Designing a minibinder against a Verrucomicrobiales toxin

The site on this toxin from Verrucomicrobiales posed a problem of mixed chemistry. Leucines and aromatic rings shared a surface with aspartates and glutamates, spread over helices and a short stretch of strand. Burying a nonpolar group is generally favorable, whereas taking water away from a polar one has a cost, and a binder covering this surface had to cope with both.

The target sequence was: MTFRLSHAALEDLQSIDDYTVQTWDAEQADRYLAMIWATFERIAKHPTRWRIRADLHQDCRICFSGRHAILYRLQDGAIEIARVLHDAMDFPVHASDLFQGHE

The starting design, a helical minibinder of 91 residues, was: QKSIEYLVSQFMFLIFLFMRKFRRKNGGKKEISSEEFRKLQKKALKMLRKKFPDEFEKLGSEEKLSRRLMKAAKEVAKAMGFDIFGDDDDQ

Backbone model:
């Protein structure tokens, strides 16, 4: 199965890259983003393996990678990566607009 | 069914990966010349063709796809905070 990144997820990844580069270094940012990307590929291979989070959105699933939660859904035979949120975040607060509308 | 939309999504990811690596090799600076940006787009398109040959074969013309990919690449660069400089950013 294939996956796509929402604009919000792209912004989340950029924020993670900025934070990790500023906090540690570029090499650690590379390894961390590569780990997250590998998790996207694992989701694509096993799209229904991870827990449903219907409390966030009825179609939402969650998969953790490092210190981040990947929020995704299955739609039209593909995977939509909606957000990549730090595990310390209050998911209901930061994910209140998951999969809403077209942009 | 919508081959163009699928290819655009996969292309956006390739551009994200290439821009991230470019930023790292460029001392962390979020700036790229139009010529270098075009080279990254060509590399990403070449890889996209290799990975999804059937999707490209279904297209009658690649002109519409090319316009969508250029727009998508600029959207990714903007989301990553890159400044694209040079003469041909409005093609």
């Amino acid at each position: 199965m294939t996956f796509r990144l929402s604009h919000a997820a792209l912004e989340d990844l950029q924020s993670i890259d900025d934070y990790t580069v500023q906090t540690w270094d570029a090499e650690q940012a590379d390894r961390y983003l590569a780990m997250i990307w590998a998790t996207f590929e694992r989701i694509a291979k096993h799209p229904t393996r991870w827990r449903i989070r219907a409390d966030l959105h009825q179609d939402c699933r969650i998969c953790f990678s490092g210190r981040h939660a990947i929020l995704y859904r299955l739609q039209d035979g593909a995977i939509e990566i909606a957000r990549v949120l730090h595990d310390a975040m209050d998911f209901p607060v930061h994910a209140s607009d998951l999969f809403q509308g077209h942009e | 069914q919508k081959s163009i939309e699928y290819l655009v999504s996969q292309f956006m990811f390739l551009i994200f990966l290439f821009m991230r690596k470019f930023r790292r090799k460029n001392g962390g600076k979020k700036e790229i010349s139009s010529e270098e940006f075009r080279k990254l787009q060509k590399k990403a398109l070449k890889m996209l063709r290799k990975k999804f040959p059937d999707e490209f074969e279904k297209l009658g013309s690649e002109e519409k796809l090319s316009r969508r990919l250029m727009k998508a690449a600029k959207e990714v660069a903007k989301a990553m905070g890159f400044d694209i400089f040079g003469d041909d950013d409005d093609q």

All the structures and binding effects described here came from a computational model, and none was measured in a laboratory. A script chose the changes and made each variant from the best design so far, called the incumbent. The starting design could not be placed on the target with confidence, so it offered no reliable contacts for comparison.

The first variant combined Gln10Leu and Arg23Lys in the binder's first helix, and predicted binding was essentially unchanged. Leu10 lay against the target's Trp37, while Lys23 formed a salt bridge with the target's Asp18. Both pairings made chemical sense, but together they brought no clear advantage, and neither change was kept.

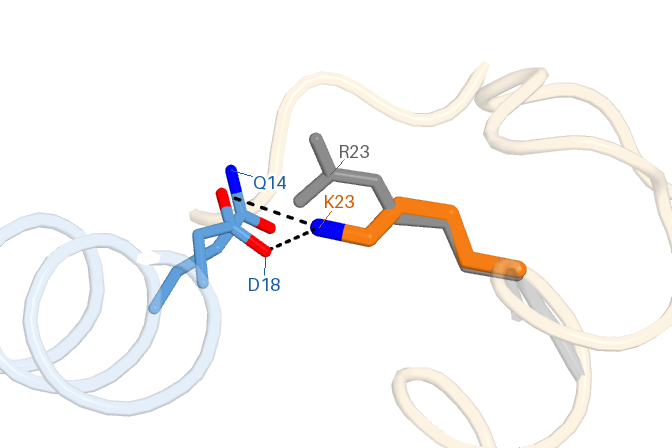
Arg23Lys near target Gln14 and Asp18, with the old binder laid onto the new pose, the old side chain in gray, the new one in orange and target residues in blue. These views use one predicted model apiece and draw its polar contacts as dashes; the text counts only contacts that most of the models share.

Gln10Phe, made alone, also left predicted binding about where it had been. An aromatic ring offers more nonpolar surface than glutamine, but the binder's placement remained uncertain, and the starting design stayed the incumbent.

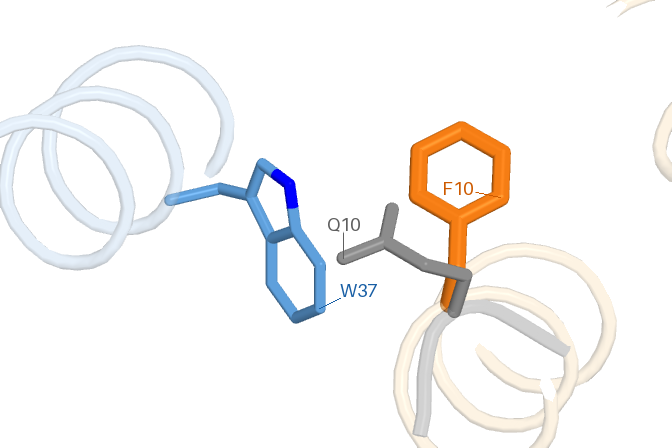
Gln10Phe near target Trp37, with the old binder laid onto the new pose.

With Phe16Lys, farther along the first helix, predicted affinity fell. Neither design had a dependable pose, so no particular contact could be blamed. One possibility was that the position needed a large nonpolar surface, which a flexible, charged lysine supplied poorly. The change was dropped.

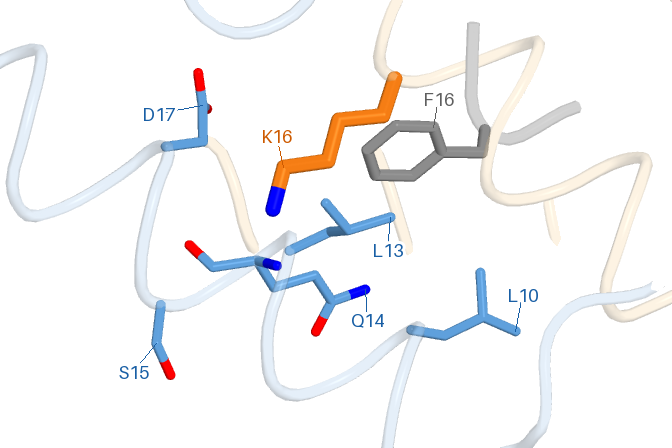
Phe16Lys with target Leu10, Leu13, Gln14, Ser15 and Asp17.

Phe16His was likewise expected to hurt, and again the pose was unresolved. Histidine retains an aromatic ring but is smaller and more polar than phenylalanine, which suggested that a ring alone was not enough here. The binder kept Phe16.

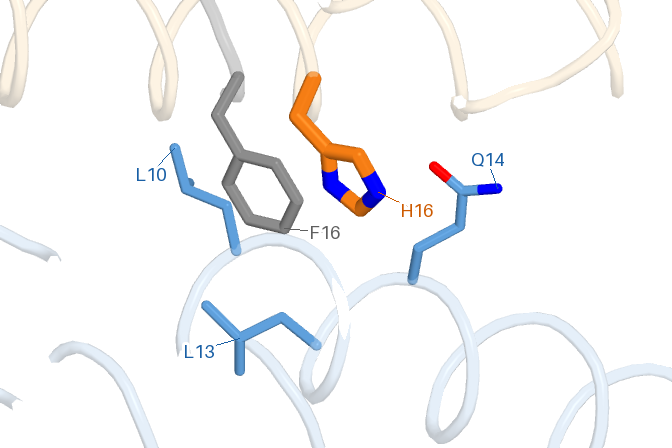
Phe16His with target Leu10, Leu13 and Gln14.

Arg24Gln made no appreciable difference to predicted binding. It removed a positive charge from the first helix, but with the binder still lacking a settled position, the result said little about what that charge might do in a formed interface. Arginine stayed.

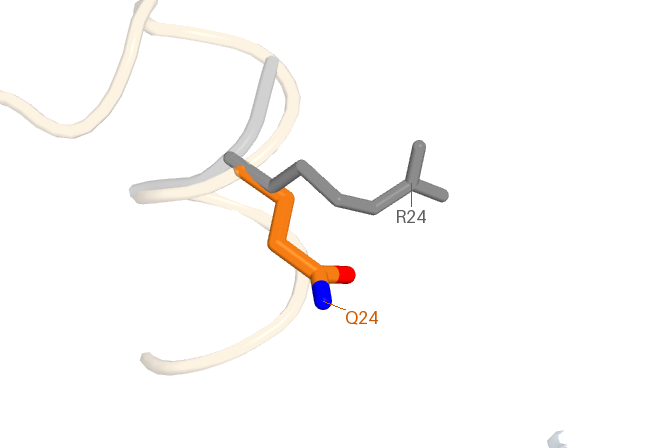
Arg24Gln, with the old binder laid onto the new pose and no target residue near enough to be drawn.

Tyr6Phe and Met80Leu came together, and predicted binding was about the same. In the first helix, Phe6 only grazed the target's Thr2, and in the fourth, Leu80 rested against the target's Gln14. Both were conservative substitutions, and neither was carried forward.

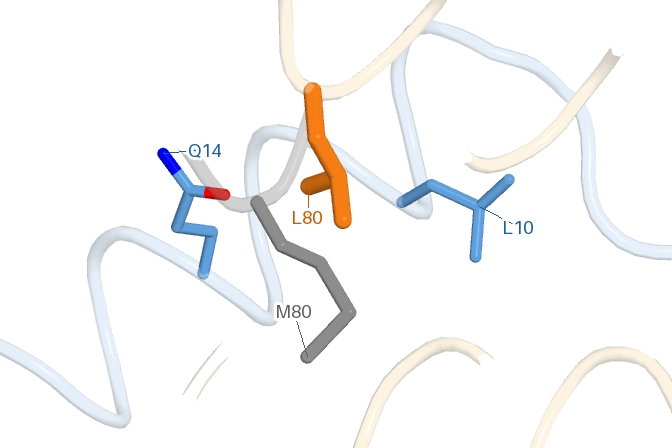
Met80Leu with target Leu10 and Gln14.

Met12Gln was expected to enhance affinity, and this variant became the incumbent. The change put a polar amide in place of a nonpolar side chain of similar length in the first helix. Gln12 had no consistent partner on the target at this stage, so its contacts did not explain the gain.

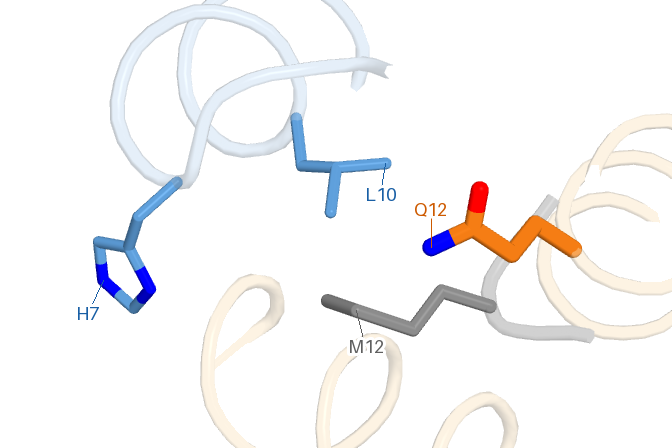
Met12Gln with target His7 and Leu10.

Predicted affinity rose with the neighboring change, Phe13Lys, which was kept. Both the old ring and the new lysine lay against the target's Trp37, a reminder that lysine has a hydrocarbon stem that can cover an aromatic surface. The differences appeared nearby, where the binder's Gln12 now met target Leu5, its Phe16 met target Trp37, and its Arg20 met target Leu33. Replacing a rigid ring with a flexible chain may have let the whole helix settle more closely.

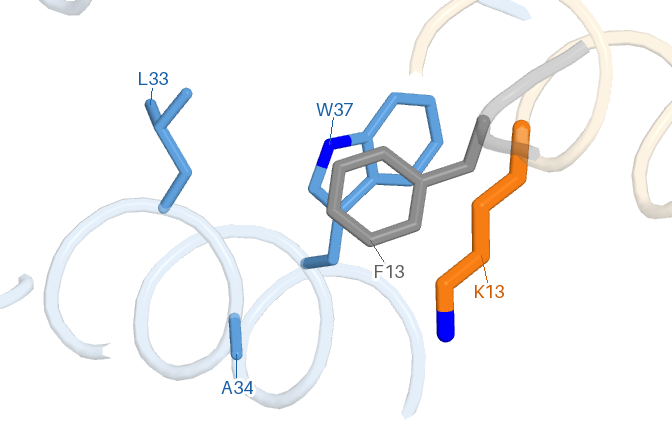
Phe13Lys with target Leu33, Ala34 and Trp37.

Phe16Trp improved predicted binding and joined the incumbent. Phenylalanine had touched the target's Leu13 and Trp37, and the larger indole kept both while also reaching the target's Leu33, which the binder's Arg20 ceased to touch. Fuller coverage of this nonpolar patch was a plausible reason for the gain in this background, and the character of the patch fitted the earlier results with lysine and histidine.

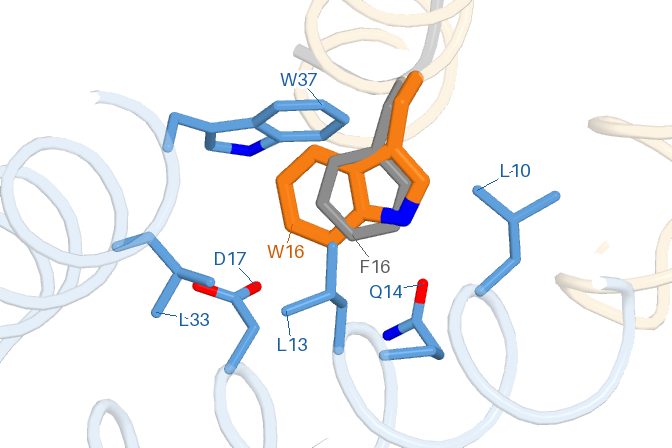
Phe16Trp with target Leu10, Leu13, Gln14, Asp17, Leu33 and Trp37.

Lys78Tyr, in the fourth helix, made predicted affinity fall sharply. Lysine and tyrosine each only brushed the target's His7, so the local contacts offered no explanation. Over in the first helix, however, Gln12 lost both its packing against target Leu5 and a hydrogen bond it had by then formed with that residue's backbone. The bulky ring may have shifted how the binder sat. Lys78 was retained.

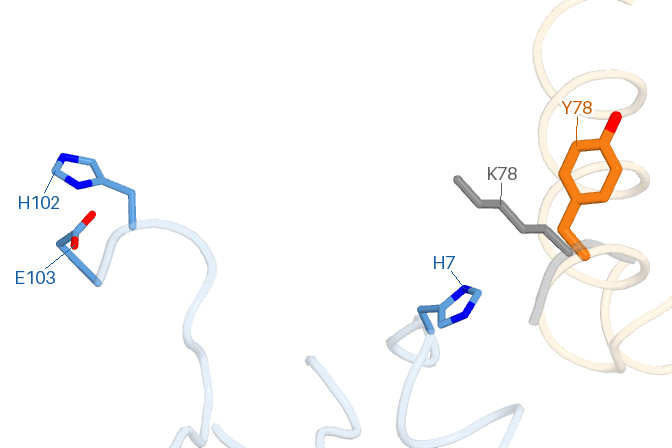
Lys78Tyr with target His7, His102 and Glu103.

Ser9Ala was expected to reduce affinity greatly. Serine, in the first helix, had made a hydrogen bond to the backbone of Phe3 in the target's strand, whereas alanine, lacking the hydroxyl, hardly reached that residue. The binder's Gln12 also stopped packing against target Leu5, and a new salt bridge from binder Arg23 to target Asp17 did not compensate. The hydroxyl probably helped hold the helix in register with the strand, and serine stayed.

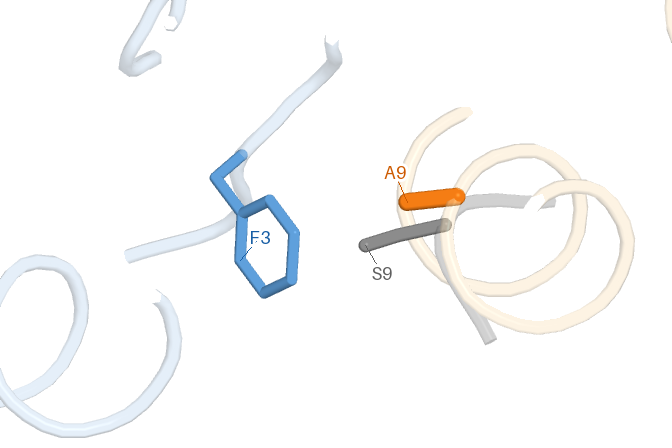
Ser9Ala with target Phe3.

Val8Ala and Lys21Asp, made together in the first helix, were expected to help, and both were carried forward. Neither position engaged the target consistently before or after. Elsewhere, the binder's Trp16 gained a hydrogen bond to the backbone of target Leu10 and its Arg23 came to rest on target Gln14, while its Tyr6 left target Thr2. The benefit therefore seemed indirect, perhaps a small adjustment of the helix, and it could not be assigned to either change alone.

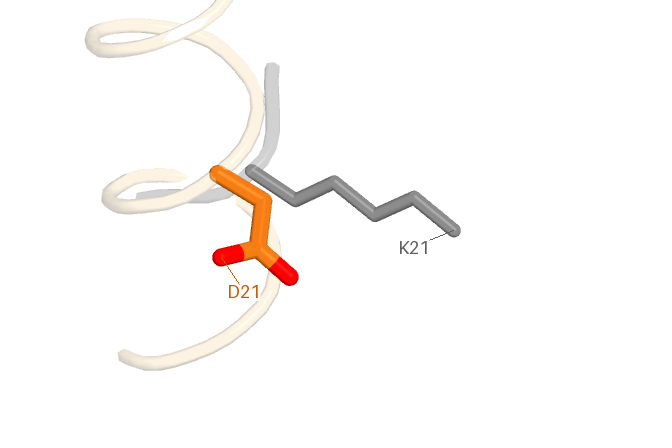
Lys21Asp, with no target residue close enough to be drawn.

With Gln10Lys, predicted affinity rose, giving a new incumbent. Glutamine had made only glancing contact with the target's Glu41, and lysine turned this into a salt bridge. Charge pairing was the likely reason for the gain. Leucine and phenylalanine, which had brought no evident benefit here, could not offer it, although they had been tried in the starting design and the leucine had come with a second change.

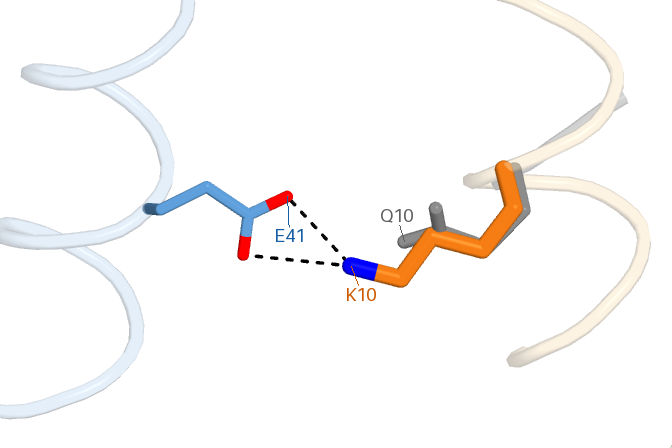
Gln10Lys with target Glu41.

Glu57Ala, in the third helix, left predicted binding effectively unchanged. Neither side chain had a lasting contact with the target, so removing the charge cost no evident interaction and created none. The incumbent stood.

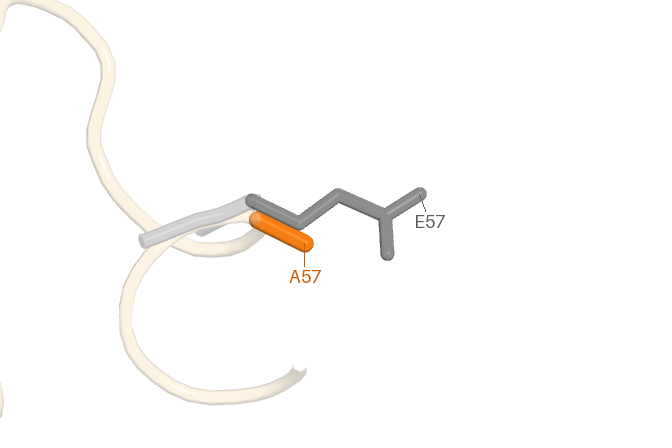
Glu57Ala, with no target residue within drawing distance.

Arg68Glu, in the fourth helix, was expected neither to help nor to hurt, and it was not adopted. This position also had no regular partner on the target in either form. Even a full charge reversal appeared to matter little outside the interface.

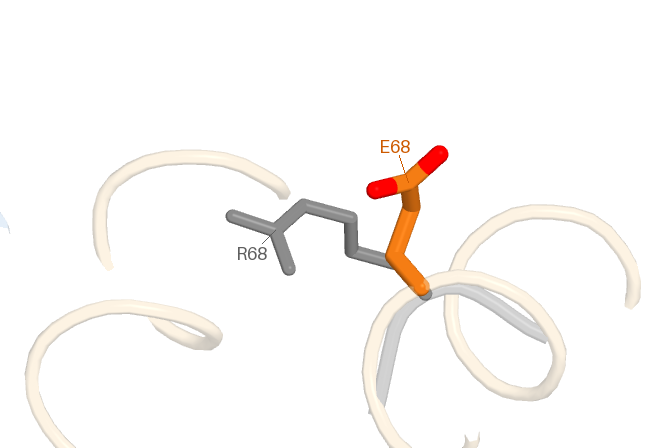
Arg68Glu, with no target residue near enough to appear.

Predicted binding was greatly reduced by Ala79His, later in the same helix. Alanine had fitted against the target's His7 and Leu10. Histidine kept the contact with target His7 and even added a hydrogen bond to it, but both this position and the binder's Val76 lost their hold on target Leu10. The larger side chain probably propped the helix away from that leucine, and the change was discarded.

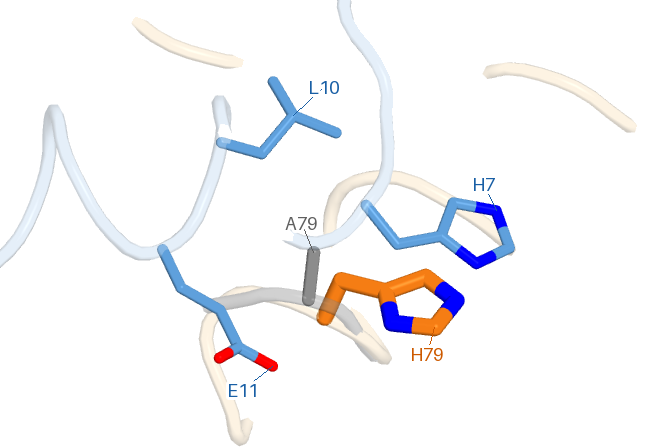
Ala79His with target His7, Leu10 and Glu11.

Gln12Phe caused a large fall in predicted affinity and was rejected. Glutamine had been hydrogen bonded to the backbone of target Leu5 while lying against that residue and target Leu10. Phenylalanine kept no stable contact at all. The damage spread, as the binder's Ser9 lost its bond to target Phe3, and its Trp16 and Val76 no longer packed against target Leu10. Since glutamine had also outperformed methionine, the position seemed to need a side chain able to bond to the backbone, despite the leucines around it.

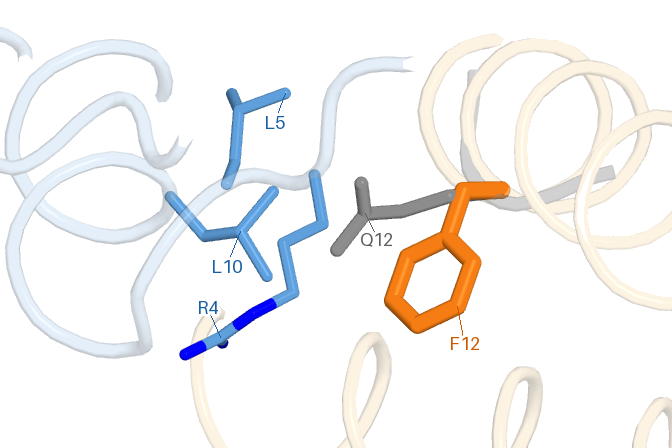
Gln12Phe with target Arg4, Leu5 and Leu10.

Trp16Phe restored the original residue, and predicted binding was about unchanged. Tryptophan had touched the target's Leu10, Leu13, Leu33 and Trp37 and bonded to the backbone of the first of these. Phenylalanine touched the target's Leu13, Gln14 and Trp37, with no such bond. The contacts did not explain why this cost so little, but the changes accepted in the meantime may have made the larger ring less important. Trp16 remained in the incumbent.

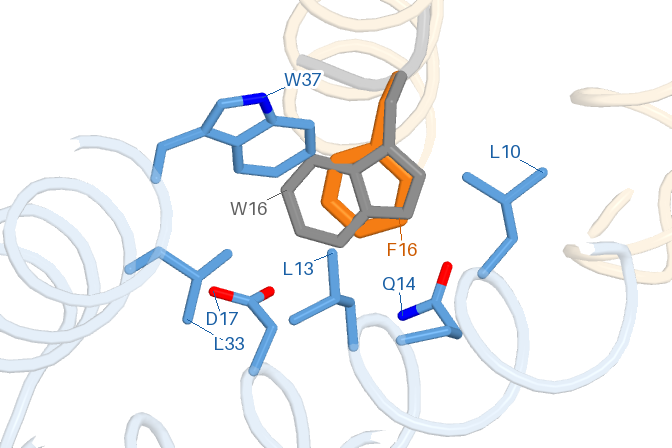
Trp16Phe with target Leu10, Leu13, Gln14, Asp17, Leu33 and Trp37.

Ser9Phe was expected to reduce affinity. The ring spread across the target's Phe3, Leu5, Trp37, Phe40 and Glu41, but serine's backbone hydrogen bond was gone. The binder's Gln12 also lost its hydrogen bond and its packing against target Leu5 and Leu10, while its Glu5 picked up target Thr2. The added packing may explain why the setback was smaller than with alanine, yet it apparently could not replace the polar attachment to the strand. Serine was kept.

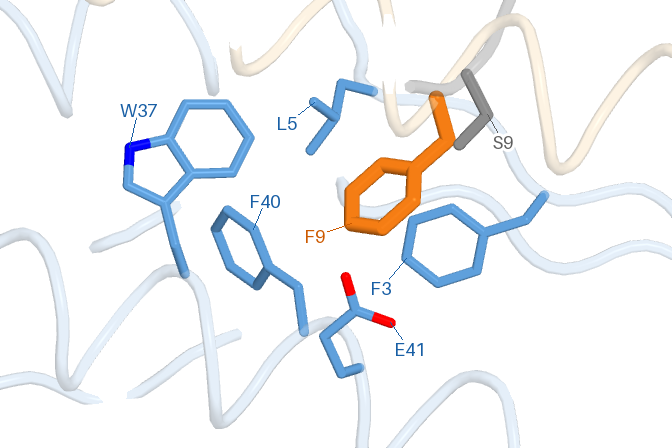
Ser9Phe with target Phe3, Leu5, Trp37, Phe40 and Glu41.

The best design overall was the incumbent established by Gln10Lys, carrying Val8Ala, Gln10Lys, Met12Gln, Phe13Lys, Phe16Trp and Lys21Asp. Its predicted binding was far better than that of the starting design, and its interface was modelled with confidence.

Its sequence was: QKSIEYLASKFQKLIWLFMRDFRRKNGGKKEISSEEFRKLQKKALKMLRKKFPDEFEKLGSEEKLSRRLMKAAKEVAKAMGFDIFGDDDDQ

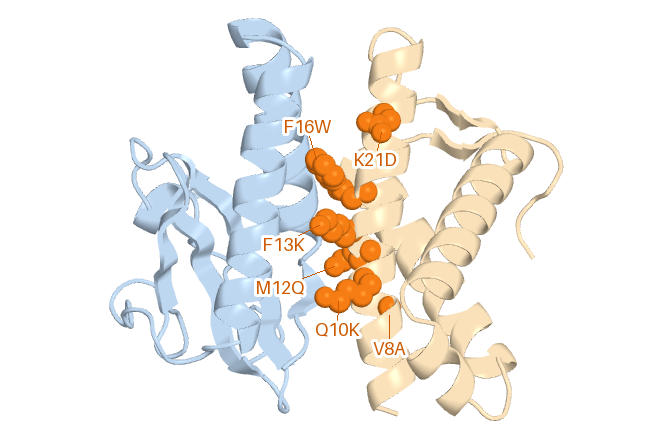
The whole final complex, with the target in pale blue, the binder in pale orange and the side chains that differ from the start as orange spheres.

Taken together, the predictions favored a binder whose first helix matched each kind of chemistry along the site. Beside the target's strand, they favored Ser9 and Gln12, which made hydrogen bonds to the backbone of target Phe3 and Leu5, respectively. Over the target's leucines and Trp37, they favored a large, nonpolar aromatic residue at binder position 16, where tryptophan and phenylalanine ended up about equal, and lysine over phenylalanine at position 13.

Facing the target's acidic residues, the favored design carried positive charge. Its Lys10 paired with target Glu41, its Arg20 and Arg24 with target Asp17 and Asp30, and its Arg23 with target Asp18, though only Lys10 had its predicted benefit isolated by a single change. The fourth helix completed the interface, with Val76, Lys78 and a small Ala79 fitted around the target's His7 and Leu10.

The predictions argued against nonpolar replacements at binder positions 9 and 12, lysine or histidine at 16, tyrosine at 78 and a side chain as large as histidine at 79. Above all, they favored preserving the hydrogen bonds to the target's strand and the close fit around its Leu10, even when a change offered new contacts in exchange.